# Designing a minibinder against a Micrococcales N-acetyltransferase

Target sequence: MEITVVHDPDLELFEARSSAGDRVGDVTYRRDGDVWDLVGTHVPPELGGRGIASAMLRDVLAQIRAVDGKVRPTCPFVVAYLDRHPDEATRV

Starting binder: SNKKLGEIFSDEEIDRFLDELGYYLSFFQDVAEKHPKARKVAEKMIKIIEFILLNPLEDKTYEAYLKFQKDKRKSIEKIKEILKNQ

Co-folded model of the target and the binder:
């Protein structure tokens, strides 16, 4: 599934939408300077098992890298992802 | 069994499973937050999911995978029954 991930700094989240424009998930965070504490990963029930959580997080991590951010993986899914893809973030 | 996920599944299979766990973590956390009557059922599943996500290369992760698959279906149905009666 092709998705677009848009950063909403007012809500402190990254929102994923399908190519059709439907909301397919989000990653929520808290900021502490240049540290992005990724606290939640959300995918609607009907969309599970399609690789959306991984694809969304990959895009989120790329956006954080683009601004030289560091990542604190509080969300257990982010922990698991970065354990298997350690080069995708500067982890704290 | 002390088997690890990596001893049984390919990297691709593990990645798909971890993605599925991310989804179910979100689902059960929402249930536990919003529905007190279903909280205990949801928290049981959260503990299994967190063990796997935080320790994917550790011993017993295959046993936890089997427990997750067995308990997932029952837990979702039990939650649906609890919520239907409200």
């Amino acid at each position: 599934m092709e998705i677009t991930v848009v950063h909403d700094p007012d809500l402190e989240l990254f929102e994923a939408r399908s190519s059709a424009g439907d909301r397919v998930g989000d990653v929520t965070y808290r900021r502490d300077g240049d540290v992005w504490d990724l606290v939640g990963t959300h995918v609607p029930p009907e969309l599970g098992g399609r690789g959306i959580a991984s694809a969304m997080l990959r895009d989120v991590l790329a956006q954080i890298r683009a601004v030289d951010g560091k990542v604190r993986p509080t969300c257990p899914f982010v922990v698991a992802y970065l354990d298997r893809h350690p080069d995708e973030a500067t982890r704290v | 069994s002390n088997k690890k996920l990596g001893e049984i599944f390919s990297d691709e299979e593990i990645d798909r499973f971890l993605d599925e766990l991310g989804y179910y973590l979100s689902f059960f956390q929402d249930v536990a937050e919003k529905h007190p009557k279903a909280r205990k059922v949801a928290e049981k599943m959260i503990k299994i999911i967190e063990f796997i996500l935080l320790n994917p290369l550790e011993d017993k992760t295959y046993e936890a995978y089997l427990k997750f698959q067995k308990d997932k279906r029952k837990s979702i149905e039990k939650i649906k029954e609890i919520l239907k009666n409200q």

Every structure, gain, loss and neutral effect described here is computed rather than measured.

## Variant 1

Problem: Binder S26 (helix 1) touches target H42, and binder L53 (helix 2) rests against target P76, F77 and A80. Which is predicted to bind more tightly, the S26→P, L53→R variant or the baseline, for now the starting design?

Solution: The baseline, as the variant cannot be placed reliably. Proline may disrupt the helix, or arginine may suit the nonpolar patch poorly.

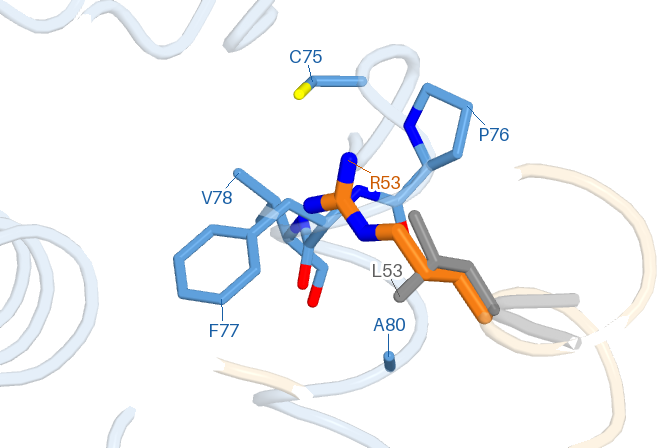
L53→R overlaid on the earlier pose near target P76, F77 and A80, with the old side chain gray, the new one orange and the target blue. Throughout, dashed lines are the polar contacts of just the one model drawn; only those that persist from model to model count as bonds in the text.

## Variant 2

Problem: Binder D19 (helix 1) hydrogen-bonds to the backbone of target G51, A53 and S54, and to the S54 side chain. Is D19→N expected to enhance or reduce affinity?

Solution: It is expected to reduce it, and the pose becomes uncertain. These backbone groups lie at the start of a target helix, where a negative charge is probably more welcome than a neutral amide.

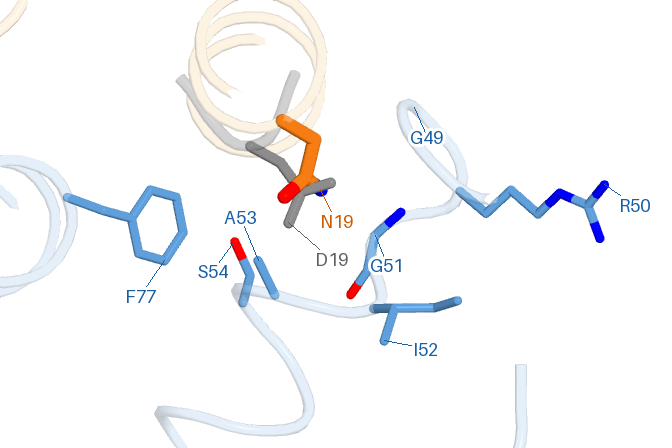
D19→N near target G51, A53 and S54.

## Variant 3

Problem: Binder F51 (helix 2) has no steady target contact. Would ordering F51→H give a better predicted binder?

Solution: Yes, far better, and it becomes the baseline. The histidine makes no steady contact either, but binder L18 now meets target F77, A80 and Y81, while binder D19 stops nestling against target A53. The replacement may act indirectly, by reseating helix 1.

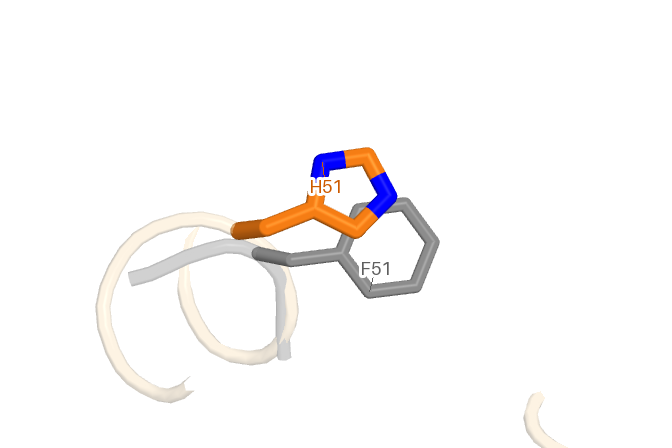
F51→H, with no target residue close enough to draw.

## Variant 4

Problem: In helix 2, binder E50 touches target P76, and binder L53 covers target P76, F77 and A80. Is E50→G with L53→M predicted to bind better, worse or the same?

Solution: Much worse, with no dependable pose. Glycine may loosen the helix, and flexible methionine may fit less snugly than leucine.

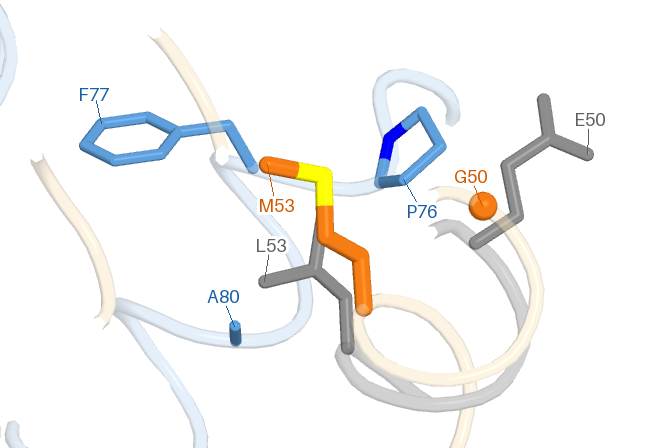
L53→M and E50→G near target P76, F77 and A80.

## Variant 5

Problem: Binder L53 sits on the same patch, and binder loop residue E58 forms a salt bridge with target R84. Would L53→W with E58→Y change predicted binding?

Solution: Yes, it is far weaker, and the placement is unclear. Tryptophan may be too bulky, and tyrosine cannot form the salt bridge.

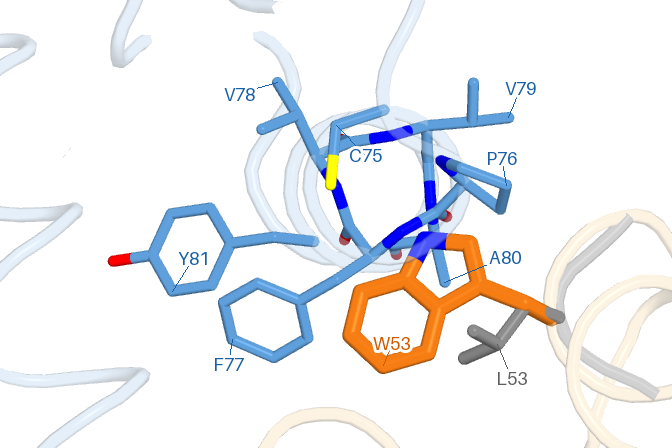
L53→W overlaid on the earlier pose near target P76, F77 and A80.

## Variant 6

Problem: Binder Y23 (helix 1) lies against target loop residues V43, P45 and G48, hydrogen-bonding to the P45 backbone. Binder L53 contacts target P76, F77 and A80. Are Y23→R and L53→V likely to reinforce the interaction?

Solution: No, they likely undermine it severely, and no clear arrangement emerges. Arginine lacks a ring to lay against the loop, and valine may be too short.

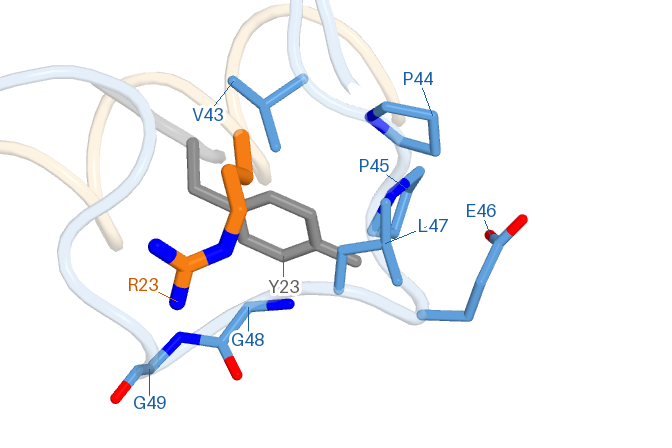
Y23→R near target V43, P45 and G48.

## Variant 7

Problem: Binder R73 (helix 3) makes no lasting target contact. Which is predicted to bind more tightly, the R73→E variant or the baseline?

Solution: The baseline. The glutamate makes no lasting contact either, yet binder L18 trades target F77 and Y81 for R84, and binder D19 loses its bond to the target's A53 backbone. The charge reversal may shift the binder indirectly.

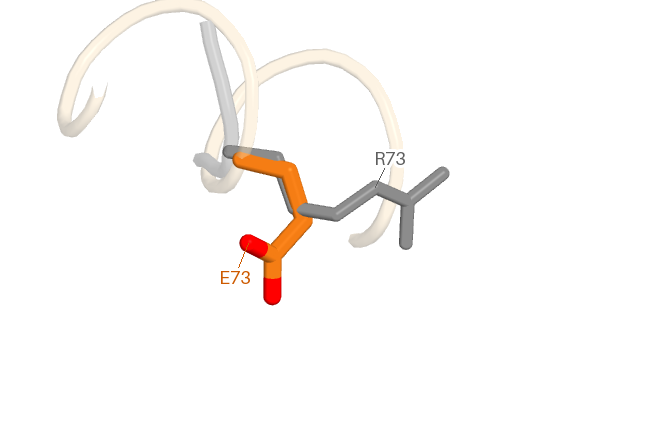
R73→E, with no target residue within drawing range.

## Variant 8

Problem: Binder D11 (helix 1) has a backbone hydrogen bond with target R84. Is D11→S expected to raise or lower affinity?

Solution: It is expected to lower it sharply. Serine keeps that bond and adds another to R84, but binder L18 leaves target F77 and Y81, and binder D19 loses its bond to the target's S54 side chain. Negative charge near R84 may help position helix 1.

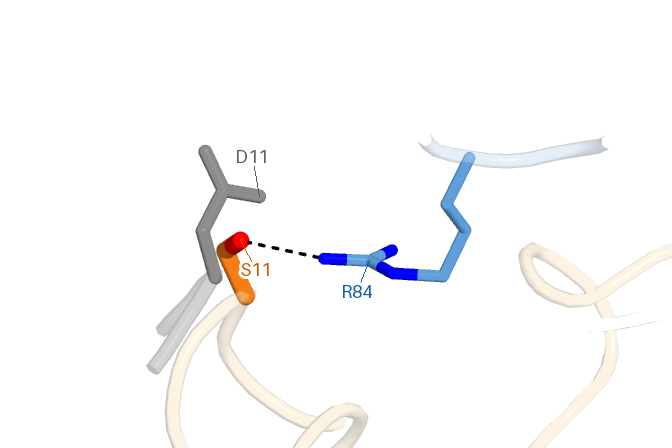
D11→S beside target R84.

## Variant 9

Problem: Binder L25 (helix 1) touches target P76, and binder E58 pairs with target R84. Would ordering L25→V with E58→G give a better predicted binder?

Solution: No, a far worse one, with an unresolved pose. Valine may fall short of P76, and glycine removes the charge pairing. Either could be responsible.

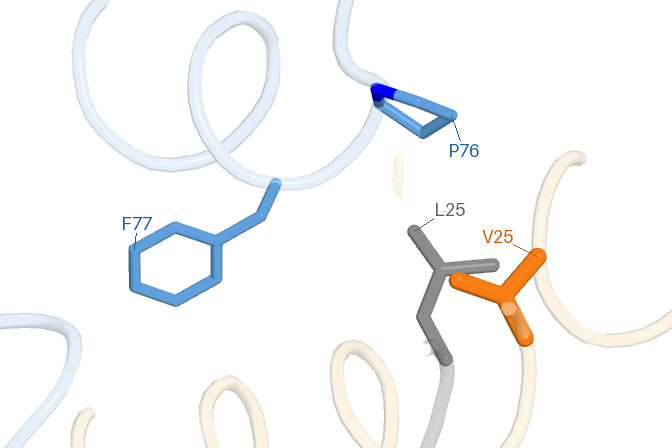
L25→V near target P76 and F77.

## Variant 10

Problem: Binder I14 (helix 1) leans on target R84, and binder L53 on target P76, F77 and A80. Is I14→H with L53→F predicted to bind better, worse or the same?

Solution: Far worse, and the docking is unreliable. Histidine may be too polar for the arginine's aliphatic stem, or phenylalanine too broad for the leucine's site.

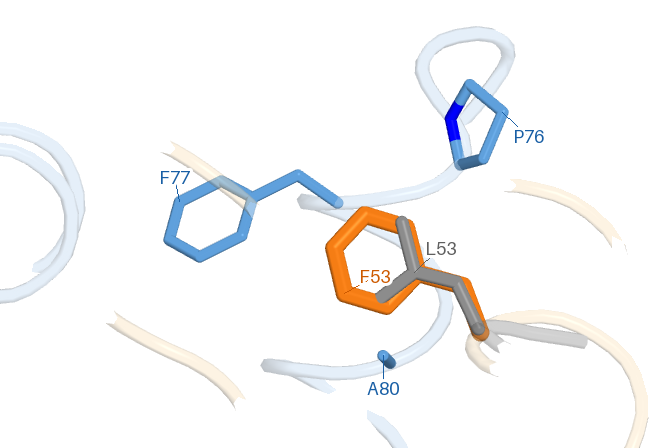
L53→F overlaid on the earlier pose near target P76, F77 and A80.

## Variant 11

Problem: Binder G22 (helix 1) grazes target F77, part of the patch under binder L53. Would G22→I with L53→R alter predicted binding?

Solution: Yes, it weakens greatly, leaving no trustworthy pose. Isoleucine may crowd F77, while arginine again brings charge to a nonpolar surface.

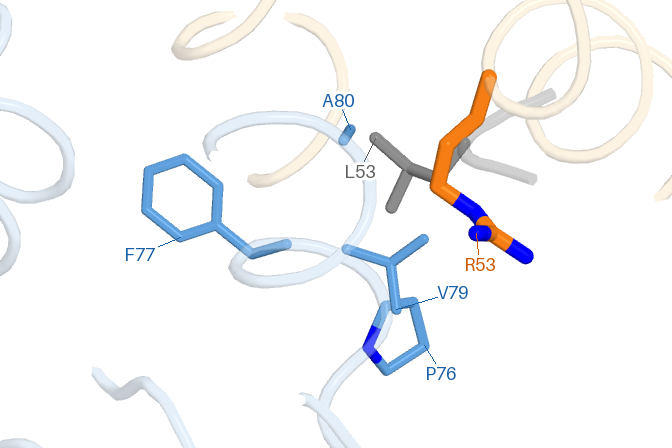
L53→R near target P76, F77, V79 and A80.

## Variant 12

Problem: Binder D19 hydrogen-bonds to target G51, A53 and S54, and binder L54 (helix 2) touches target V79. Are D19→A and L54→Y likely to reinforce the interaction?

Solution: No, they likely weaken it badly, and the binder's position is uncertain. Like asparagine, alanine lacks the charge, and it also gives up side-chain hydrogen bonding. Tyrosine's bulk may contribute.

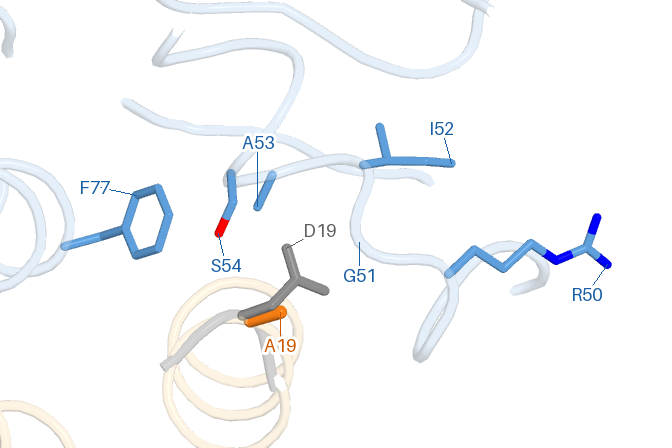
D19→A overlaid on the earlier pose near target G51, A53 and S54.

## Variant 13

Problem: Binder Y23 contacts target V43, P45 and G48 and bonds to the P45 backbone. Binder loop residue D59 has no steady contact. Which is predicted to bind more tightly, the Y23→F, D59→N variant or the baseline?

Solution: The variant, by a wide margin, so both replacements enter the baseline. Phenylalanine keeps the ring contacts without the hydrogen bond, and N59 still has no steady partner. The contacts do not explain the gain.

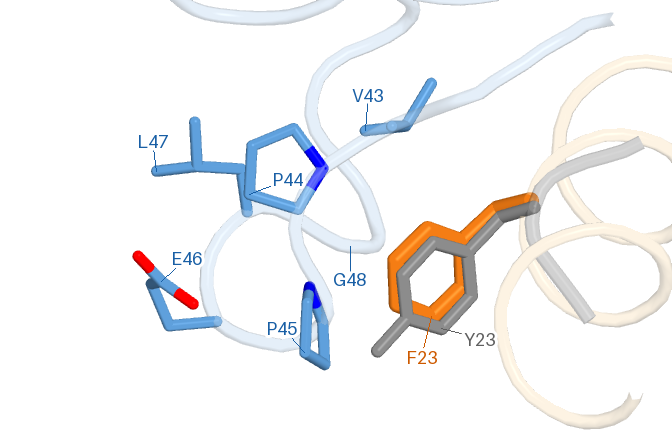
Y23→F near target V43, P45 and G48.

## Variant 14

Problem: Binder loop residues G6 and P56 make no steady target contact. Are G6→K and P56→E together expected to enhance or reduce affinity?

Solution: They are expected to enhance it, and both are carried forward. Neither new side chain engages the target steadily, though binder F23 now reaches target L47. Altered loops may adjust the fit, but the cause is unclear.

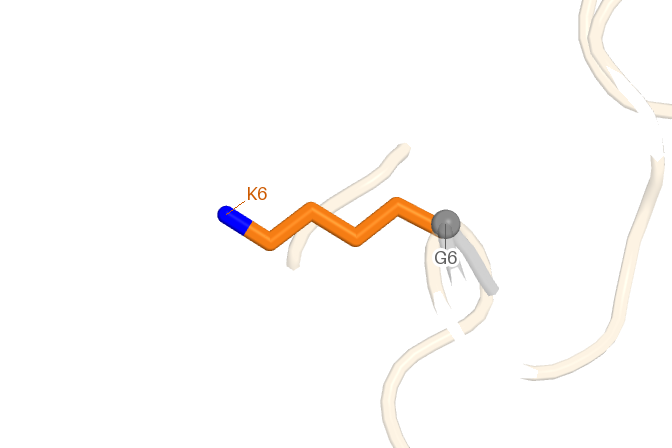
G6→K, with no target residue near enough to show.

## Variant 15

Problem: Binder F23 lies against target V43, P45, L47 and G48, and binder L53 against target P76, F77 and A80. Would ordering F23→I with L53→S give a better predicted binder?

Solution: No, a much worse one that finds no convincing placement. Isoleucine lacks the flat ring, and small, polar serine probably leaves the nonpolar patch uncovered.

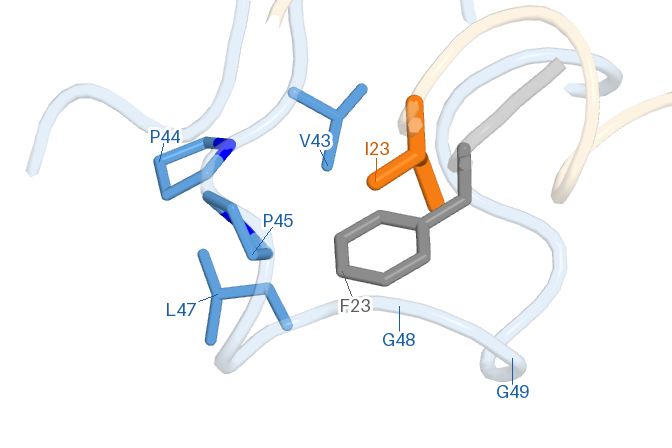
F23→I near target V43, P45, L47 and G48.

## Variant 16

Problem: Binder E50 touches target P76, and binder E58 now only brushes target R84. Is E50→L with E58→D predicted to bind better, worse or the same?

Solution: Far worse. Leucine keeps the P76 contact, D58 forms a salt bridge with R84, and binder D11 regains its backbone bond to R84. However, binder F23 loses target L47, and binder S26 loses target H42. Gains around R84 may come at the expense of the interface's other end.

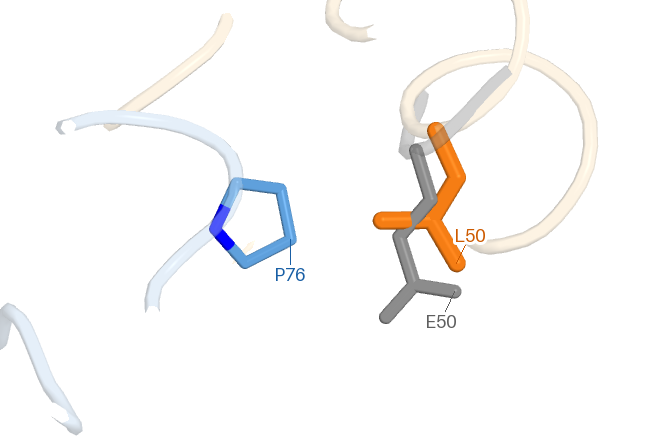
E50→L beside target P76.

## Variant 17

Problem: Binder F23 contacts target V43, P45, L47 and G48. Would F23→Y change predicted binding?

Solution: No, it is essentially the same, and the baseline stays. Tyrosine restores the bond to the P45 backbone but loses L47. Either ring seems acceptable, which suggests that D59→N drove the gain in variant 13, although it is never tested alone.

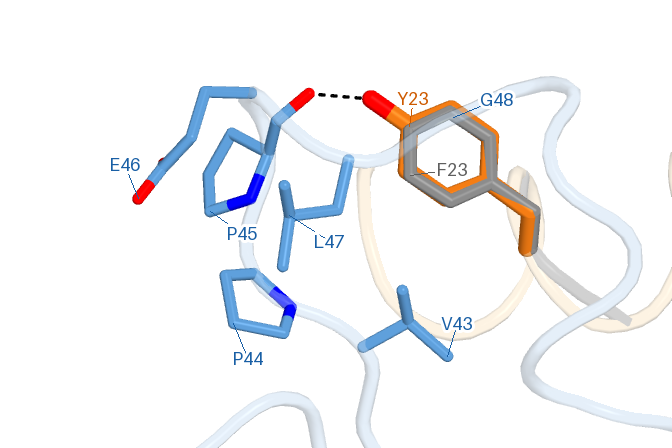
F23→Y near target V43, P45, L47 and G48.

## What the target wants

The best design is variant 14, which carries G6→K, Y23→F, F51→H, P56→E and D59→N. It has a confidently modelled interface and is predicted to bind far better than the start.

Final binder: SNKKLKEIFSDEEIDRFLDELGFYLSFFQDVAEKHPKARKVAEKMIKIIEHILLNELENKTYEAYLKFQKDKRKSIEKIKEILKNQ

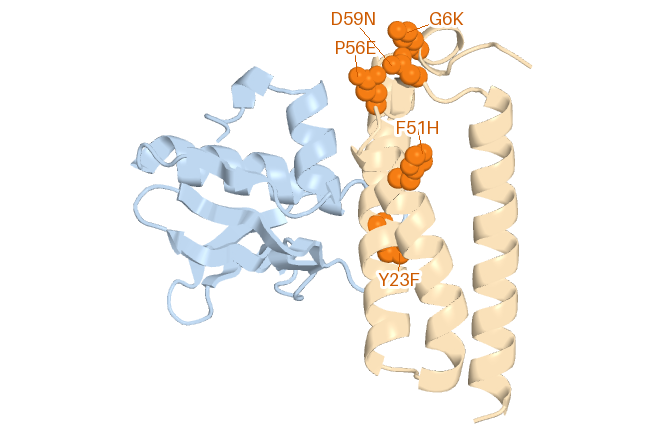
The final complex, with the target pale blue, the binder pale orange and side chains that differ from the start as orange spheres.

The predictions favor nonpolar cover for the target helix bearing P76, F77, V79, A80 and Y81, supplied by binder leucines 18, 25, 53 and 54. Every variant replacing L53 fares worse, though each also carries another replacement.

They also favor aspartate at binder position 19 for target G51, A53 and S54, and phenylalanine or tyrosine at 23 for the target's V43–G48 loop, with binder S26 and F27 alongside. Target R84 is met by acidic binder residues D11 and D15 and nonpolar I14.

The predictions argue against neutralizing binder D11 or D19, reversing the charge of binder R73, or adding polar bonds at the cost of nonpolar contacts. Positions without steady target contact deserve exploring, since every improved variant changes at least one.